Substitutions in a minibinder against a bacterial YbjN domain-containing protein

Target, the YbjN domain-containing protein: MLLTEAEIQQVLNQAQAAFPNLSNWEYNNEKNGEYFGFSIWGEFVINPNELMLRRFFITLDTYEDKWQGCLSIGQHSYLWSSADVGDAHLLDTEPSETLEEAITVLKAKMVELLAAFSVVV

Starting minibinder, 92 residues: GRPLGLYMDTERGVLLIGDRRFPLRNVREIEIEVQDDGVRIYVYDRNLDPDDPPSFFWAGADPFDARHLLRFLIRSRQRAPNVEPFPVRIRR

A model of the two together, with the target as the first chain:
Amino acid sequence: MLLTEAEIQQVLNQAQAAFPNLSNWEYNNEKNGEYFGFSIWGEFVINPNELMLRRFFITLDTYEDKWQGCLSIGQHSYLWSSADVGDAHLLDTEPSETLEEAITVLKAKMVELLAAFSVVV
Amino acid sequence: GRPLGLYMDTERGVLLIGDRRFPLRNVREIEIEVQDDGVRIYVYDRNLDPDDPPSFFWAGADPFDARHLLRFLIRSRQRAPNVEPFPVRIRR
């Protein structure tokens, strides 16, 4: 599914409002076969003072006229050895009818992931 | 299946797949083929003879790997410096 320029701006505004601490938002509005059409992503880092930054991405994209979210680890550093497709993503959401729903589900899954890590510390 | 490593050196614009290096400026197209048993990646070099086969890689057994691979490649292509646009296509 491809978006108009007005729709892209609405999505960008909505994503930035939902994730105000992410930066460097970018998007792609090209048809890429049957798997997704429009995709938008923003990045965050855990510690910006590290010599080798660990970047993470939140991606929101369309699939069969529905919305999905993804949390992934970025590959912007040569020292990040995880280039496996499976190692590059941390969680996905099931498709949602609206962007608002996809964001809500994504945030809930991120909280669940963080809670799981908290158990081991 | 055995995992296939992918890494994007964004500062140099170089995609690493397994033990192979692909300067993105030399890439004409990347094709992702989804199979029941995994995902295949074809890298077409701008300088290859049309009769030469592309570089070929097999990745994963889960068809959903294709979505993550596509997200990774699209984002990496867009962030790499001095890269001529090339398509990333997906098919069954």
């Amino acid at each position: 599914m491809l978006l108009t320029e007005a729709e892209i701006q609405q999505v960008l505004n909505q994503a930035q409002a939902a994730f105000p601490n992410l930066s460097n938002w970018e998007y792609n509005n090209e048809k890429n076969g049957e798997y997704f059409g429009f995709s938008i992503w923003g990045e965050f880092v855990i510690n910006p003072n590290e010599l080798m930054l660990r970047r993470f991405f939140i991606t929101l994209d369309t699939y069969e006229d529905k919305w999905q979210g993804c949390l992934s680890i970025g590959q912007h550093s040569y020292l990040w050895s995880s280039a496996d497709v499976g190692d590059a993503h941390l969680l996905d959401t099931e498709p949602s009818e609206t962007l608002e729903e996809a964001i809500t589900v994504l945030k809930a899954k991120m909280v669940e992931l963080l809670a799981a890590f908290s158990v081991v510390v | 299946g055995r995992p296939l490593g992918l890494y994007m050196d964004t500062e140099r614009g170089v995609l690493l797949i397994g033990d192979r290096r692909f300067p993105l400026r030399n890439v004409r197209e990347i094709e992702i083929e989804v199979q029941d048993d995994g995902v295949r990646i074809y890298v077409y070099d701008r300088n290859l003879d049309p009769d030469d086969p592309p570089s070929f890689f097999w990745a994963g057994a889960d068809p959903f790997d294709a979505r993550h691979l596509l997200r990774f490649l699209i984002r990496s292509r867009q962030r790499a410096p001095n890269v001529e646009p090339f398509p990333v296509r997906i098919r069954r």

The site consists of target strands and their neighboring loops. The target's strands present aromatic W41 and F57 along with acidic E26, E43, D61 and D92, and its loops supply N32, F36, Q75 and the stretch from D84 to D87. The binder lays its first helix across this surface: L70 rests on target N32 and F36, R71 pairs with target D61 and D92, I74 and R75 lie against target W41, and R79 pairs with target E26 and E43.

All structures and binding changes described here are computational predictions, not experimental observations. Each mutant is made from, and compared with, the best design so far, called the incumbent. Target residues are labeled as such, and all others belong to the binder.

Mutant 1. The predicted effect of F72→Y on binding is favorable. On the helix, F72 only grazes target Q75, whereas Y72 hydrogen-bonds to it and packs against target Q75 and G86. Tyrosine keeps the aromatic ring and adds a hydroxyl, which probably suits this polar loop. Elsewhere, the backbones of L6 and V88 gain hydrogen bonds to target Q75 and N32, respectively, while some packing on target Y35 and F36 is lost. This mutant becomes the incumbent.

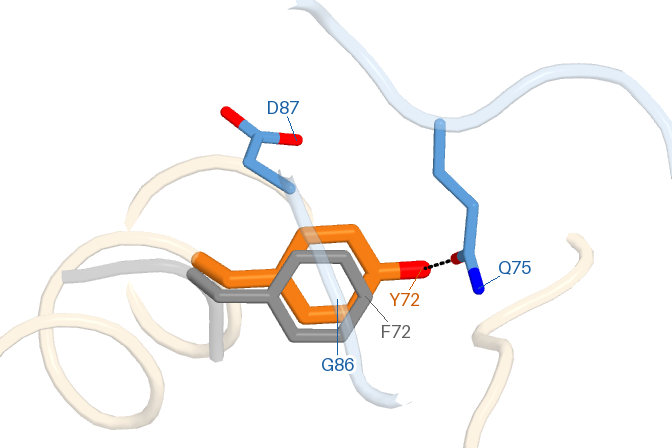
F72→Y beside target Q75, G86 and D87, with the old side chain in gray, the new one in orange and target residues in blue. The close-ups each come from a single predicted structure, whose polar contacts are dashed; the text follows the consensus of the predictions, so the two can differ.

Mutant 2. With R75→S, predicted binding goes down sharply. In the incumbent, R75 extends from the helix over target W41 and F57 and forms a salt bridge with target D87. The mutant has no reliably modelled pose, so its contacts cannot be described. Serine is presumably too short to cover the aromatic rings, and it offers no charge to the aspartate. R75 is retained.

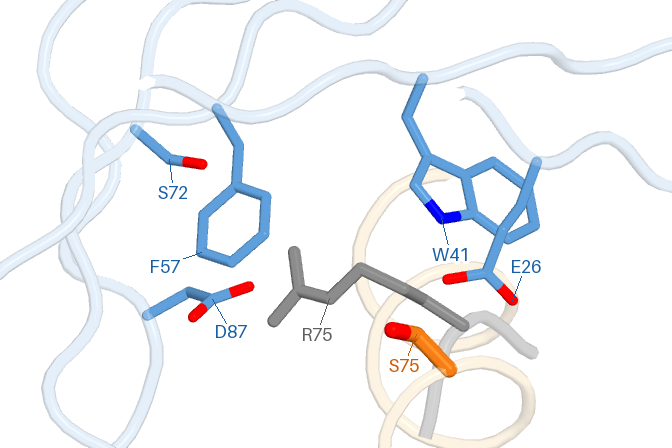
R75→S with target E26, W41, F57, S72 and D87.

Mutant 3. The prediction for R75→Y is that binding is far weaker. Again the binder cannot be placed on the target with confidence. Tyrosine could in principle pack against target W41 and F57, but it is rigid and neutral, which suggests that bulk alone cannot replace a flexible chain ending in a positive charge. The incumbent stands.

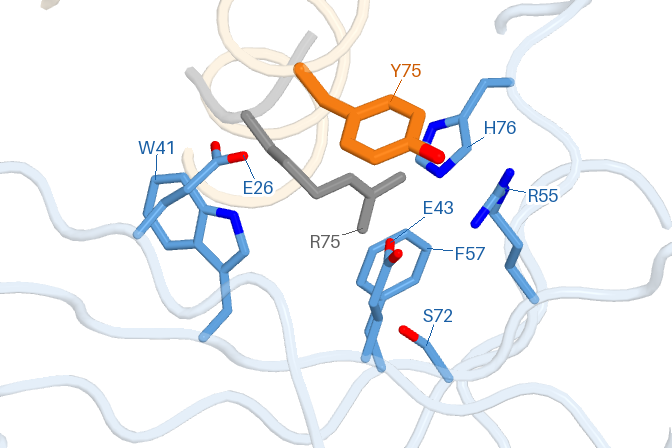
R75→Y among target residues including E26, W41, E43, R55 and F57.

Mutant 4. The computed effect of Y7→R/F64→Q on binding is favorable. On the first strand, Y7 packs against target Q75, while R7 only brushes target Q75 and H76. On the helix, F64 has no stable partner, while Q64 hydrogen-bonds to target D92. W58 also gains packing on target V85. An amide that can donate to a carboxylate is a plausible source of the gain, but neither substitution is tested alone. Both are carried forward.

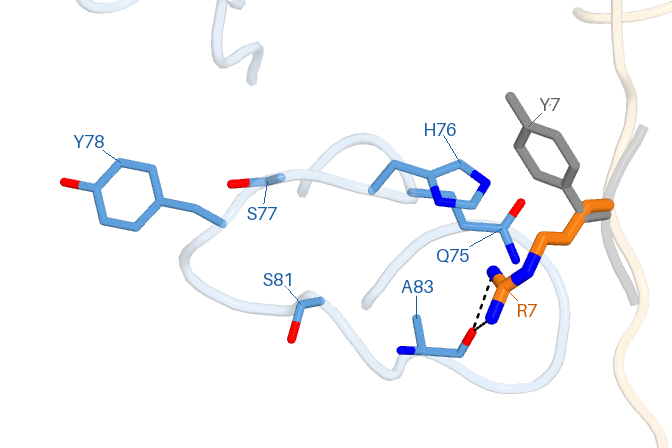
Y7→R with target Q75, H76, S77, Y78, S81 and A83.

Mutant 5. With L6→Q, modelled binding goes down. L6, on the first strand, rests against target V85, and its backbone hydrogen-bonds to target Q75 and to the backbone of target D84 and G86. Q6 keeps no persistent contact, and the pose shifts: I17 and Y72 move onto target V85, I74 leaves target W41, and R77 loses its hydrogen bond to target N28. The nonpolar leucine may seat the strand so that its backbone can meet the target loop. L6 is kept.

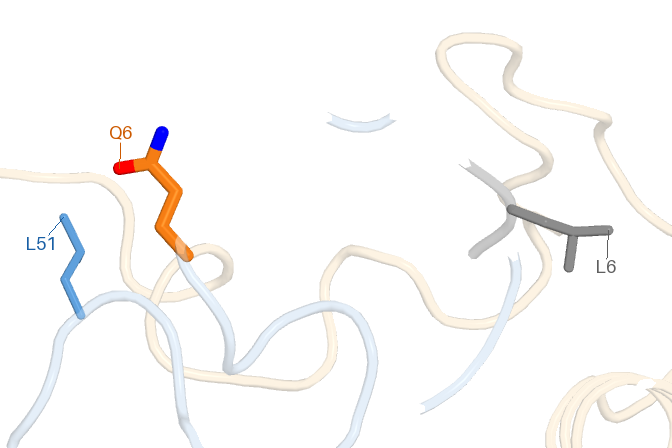
L6→Q near target L51, with the old binder superimposed on the new pose.

Mutant 6. For L70→Y/R75→M, the prediction is much weaker binding. Y70 preserves the helix's packing on target N32 and F36 and adds a hydrogen bond to target N32. M75 still covers target W41 and F57 but cannot form the salt bridge to target D87. The pose shifts, breaking the hydrogen bonds from L6 to target Q75 and Q64 to target D92, and parting W58 from target V85. Loss of the charge may contribute, although its effect cannot be separated from that of the larger ring at position 70. Neither substitution is kept.

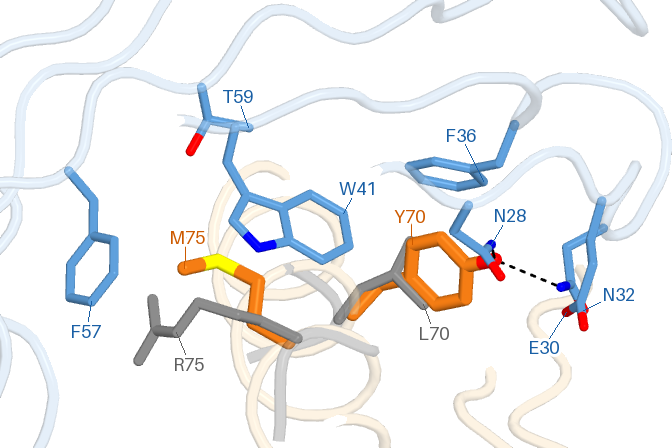
L70→Y/R75→M with target residues including N32, F36, W41 and F57.

Mutant 7. The predicted effect of L70→M/R75→K on binding is strongly detrimental. M70 packs on the same residues as leucine, and K75 retains both the contact with target W41 and F57 and the salt bridge to target D87. These local contacts do not explain the drop, though farther away L6, W58 and Q64 lose the same interactions as in mutant 6. Arginine's flat guanidinium group may fit the aromatic patch better than lysine's amine, but methionine could also be responsible. The incumbent is unchanged.

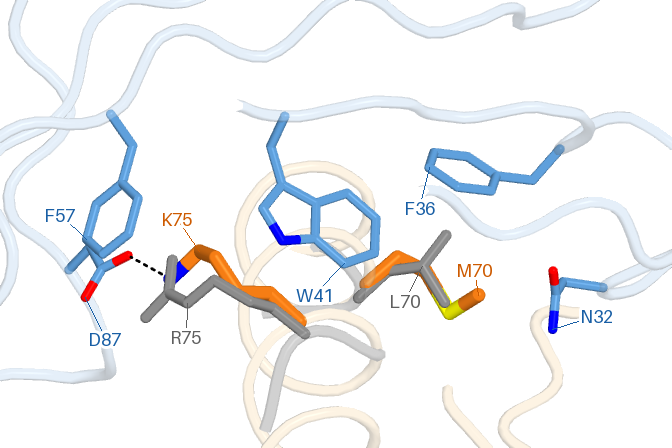
L70→M/R75→K with target N32, F36, W41, F57 and D87.

Mutant 8. With R79→K, computed binding falls. R79, on the helix, bridges target E26 and E43 despite lying near the positive charge of target R55. K79 pairs with target E26 only, and the contacts of L6 with target Q75, W58 with target V85 and Q64 with target D92 are again lost. Arginine's broader charged group probably spans the glutamates in a way that lysine's cannot. R79 stays.

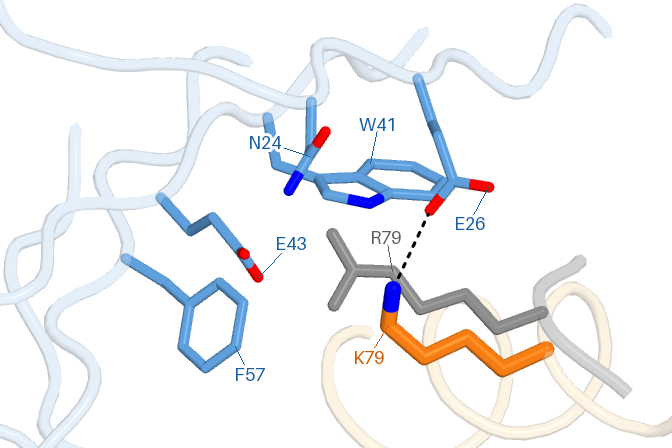
R79→K with target N24, E26, W41, E43 and F57.

Mutant 9. The prediction for R79→H is that binding is down. H79 hydrogen-bonds to target E26, replacing the salt bridges to target E26 and E43. L6 and W58 also come away from target V85, and L6 loses its hydrogen bond to target Q75. Histidine is shorter than arginine and mostly neutral, so this result and the lysine result together suggest a need for both reach and charge. The substitution is dropped.

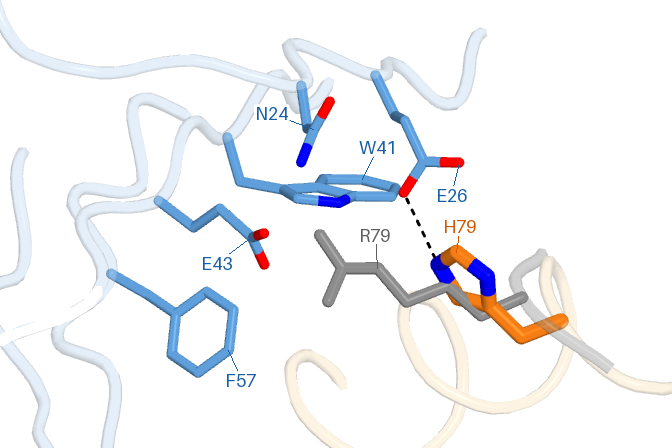
R79→H with target N24, E26, W41, E43 and F57.

Mutant 10. The modelled effect of R67→H/L70→S on binding is strongly detrimental. On the helix, H67 keeps arginine's packing on target F36 and hydrogen bond to target Q68 but loses its salt bridge to target D61. S70 hydrogen-bonds to target N32, giving up leucine's packing on target N32 and F36. The W58 and Q64 contacts are lost too, and new packing by H68 and R79 does not compensate. Reduced nonpolar cover and the missing charge may both contribute. The incumbent remains.

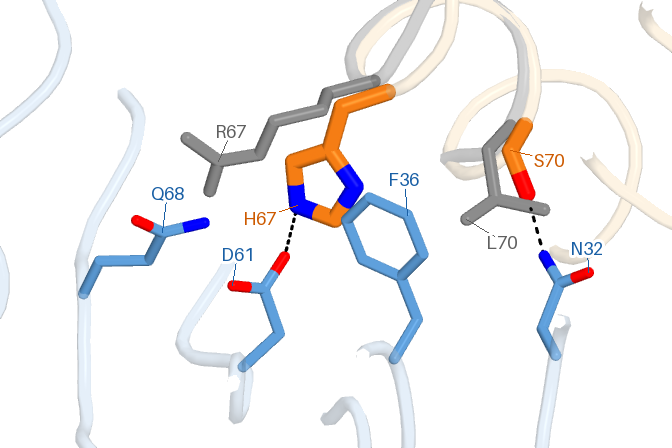
R67→H/L70→S with target N32, F36, D61 and Q68.

Mutant 11. With R7→Y/R75→W, predicted binding drops steeply. Position 7, where arginine only skims target Q75 and H76, returns to its starting residue, while tryptophan replaces the arginine that engages target W41, F57 and D87. No dependable pose emerges. The earlier single substitutions at position 75 make the bulky, uncharged indole the likelier cause, although this pair does not isolate it. Both arginines are retained.

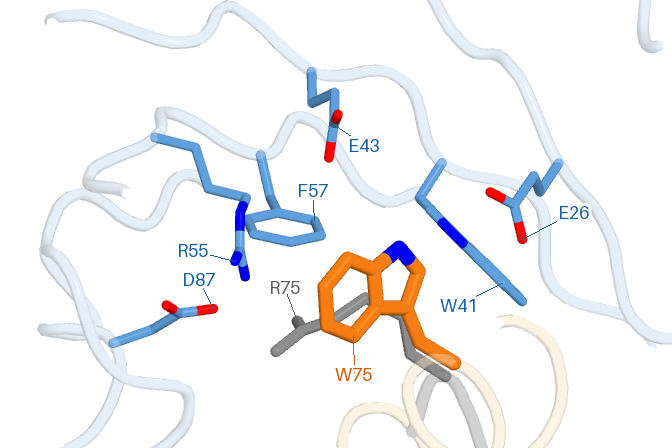
R75→W with target E26, W41, E43, R55, F57 and D87.

Mutant 12. For R75→V, the computed result is far weaker binding. The complex is too uncertain for contacts to be assigned. Valine is nonpolar but probably too short to span target W41 and F57, and it cannot pair with target D87. Its branching next to the backbone is also generally unfavorable in a helix. The incumbent stands.

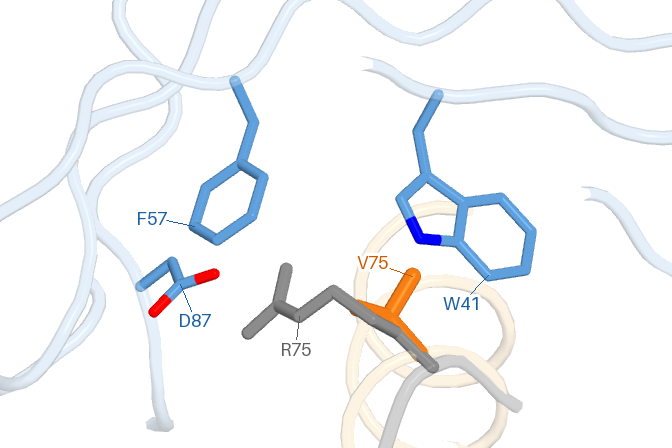
R75→V with target W41, F57 and D87.

Mutant 13. The predicted effect of P63→E/R92→M on binding is favorable. P63, early in the helix, makes no lasting contact, and E63 only brushes target Y63. At the binder's C-terminus, R92 grazes target Y63, whereas M92 packs against target F36. Methionine may add useful nonpolar cover to that ring, and glutamate may suit the start of a helix, but their contributions are unresolved. Both substitutions enter the incumbent.

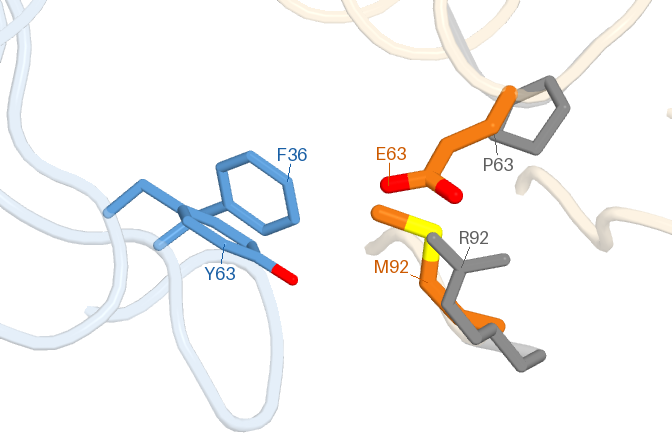
P63→E/R92→M with target F36 and Y63.

Mutant 14. With W58→I, modelled binding goes down. Either side chain at this strand position touches target V85, so the direct contact does not account for the result. Elsewhere, L4 leaves target V85, Q64 loses its hydrogen bond to target D92, and R67 leaves target F36, while new contacts form along target G33, E34 and Y35. The larger tryptophan may help hold the surrounding interface in place. W58 is kept.

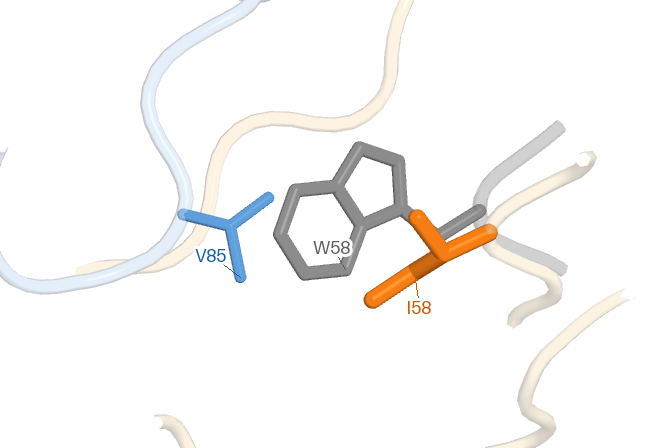
W58→I beside target V85.

Mutant 15. The prediction for G5→E/R7→L is that binding is about flat. G5, in a loop, lies at the edge of contact with target D84, and E5 brings a like charge close to that aspartate. L7 packs against target Q75, as R7 does in the present incumbent. Either both changes are tolerated or their effects offset each other. Neither is carried forward.

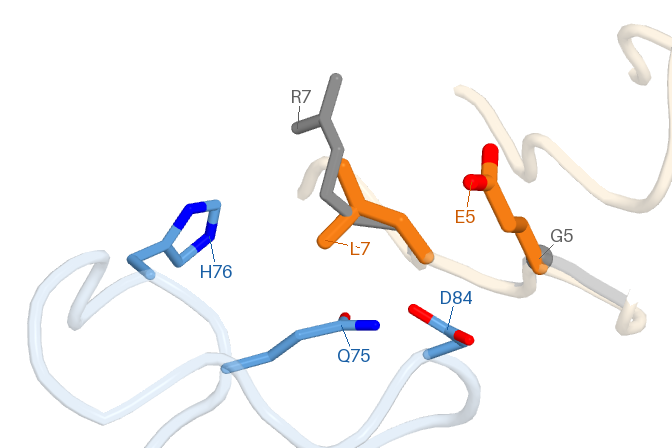
G5→E/R7→L with target Q75, H76 and D84.

Mutant 16. The computed effect of L4→H on binding is roughly neutral. The loop residue L4 rests on target V85, while H4 only skims target A83 and V85. W58 and L69 also lose their packing on target V85, and H68 gains packing on target D92. Some loss of cover on the valine therefore appears tolerable. The incumbent keeps L4.

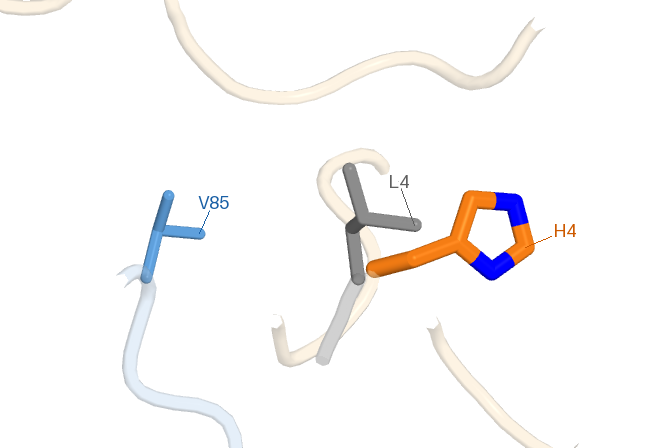
L4→H beside target V85.

Mutant 17. With G5→S/R71→K, predicted binding goes down. Like glycine, S5 makes only glancing contact near target D84. On the helix, R71 packs against target T59 and C70 and bridges target D61 and D92, whereas K71 keeps only the salt bridge to target D61. R67, L69 and Y72 also lose contacts with target Q68, V85 and Q75, respectively. The reduced network at position 71 is the more plausible cause, though it is not tested separately. Neither substitution is kept.

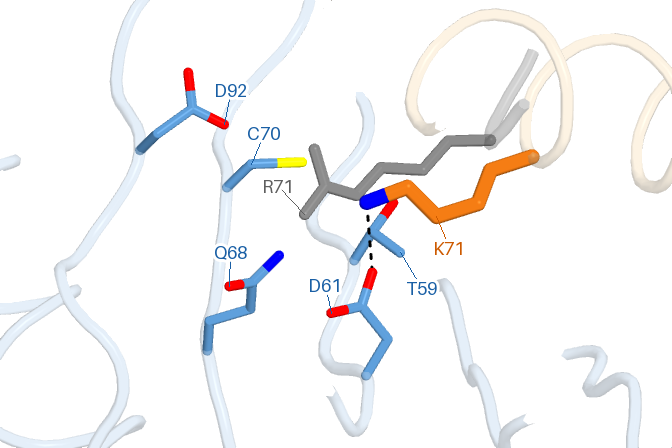
R71→K with target T59, D61, Q68, C70 and D92.

The best design overall is mutant 13, which carries Y7→R/P63→E/F64→Q/F72→Y/R92→M relative to the start. It is predicted to bind far better than the starting design, and its interface is modelled with confidence.

Final sequence: GRPLGLRMDTERGVLLIGDRRFPLRNVREIEIEVQDDGVRIYVYDRNLDPDDPPSFFWAGADEQDARHLLRYLIRSRQRAPNVEPFPVRIRM

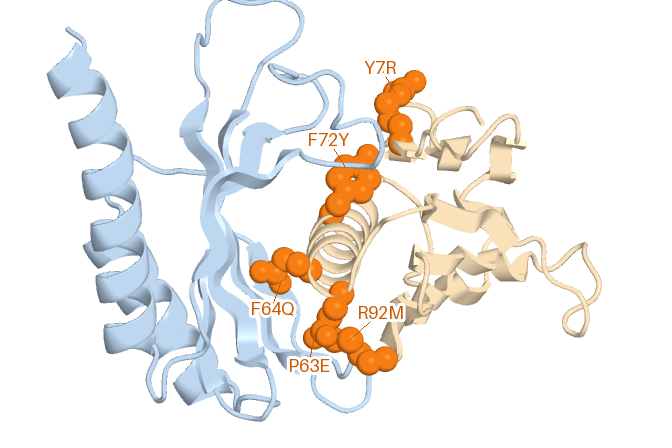
The final complex, with the target in pale blue, the binder in pale orange and side chains that differ from the start as orange spheres.

The predictions favor a helix that presents arginines to the aromatic and acidic surface of this target. R75 covers target W41 and F57 while reaching target D87, and every mutant that replaces it, alone or in a pair, has far weaker predicted binding. R79 spans target E26 and E43, and R71 spans target D61 and D92. No mutant with lysine at one of these positions matches its incumbent, although only position 79 is tested with lysine alone.

Around this core, the predictions favor tyrosine at position 72 to hydrogen-bond with target Q75, leucine at 6 against the target loop from D84 to G86, and tryptophan at 58 beside target V85. Paired substitutions give less direct support for glutamine at 64 facing target D92, arginine at 67, and nonpolar L70 and M92 on target F36. Positions 4, 5 and 7 appear more permissive. The changes to avoid are those that shorten or neutralize the interface arginines, put polar side chains in place of L6 or L70, or shrink W58, even when the replacement keeps a contact or adds a hydrogen bond.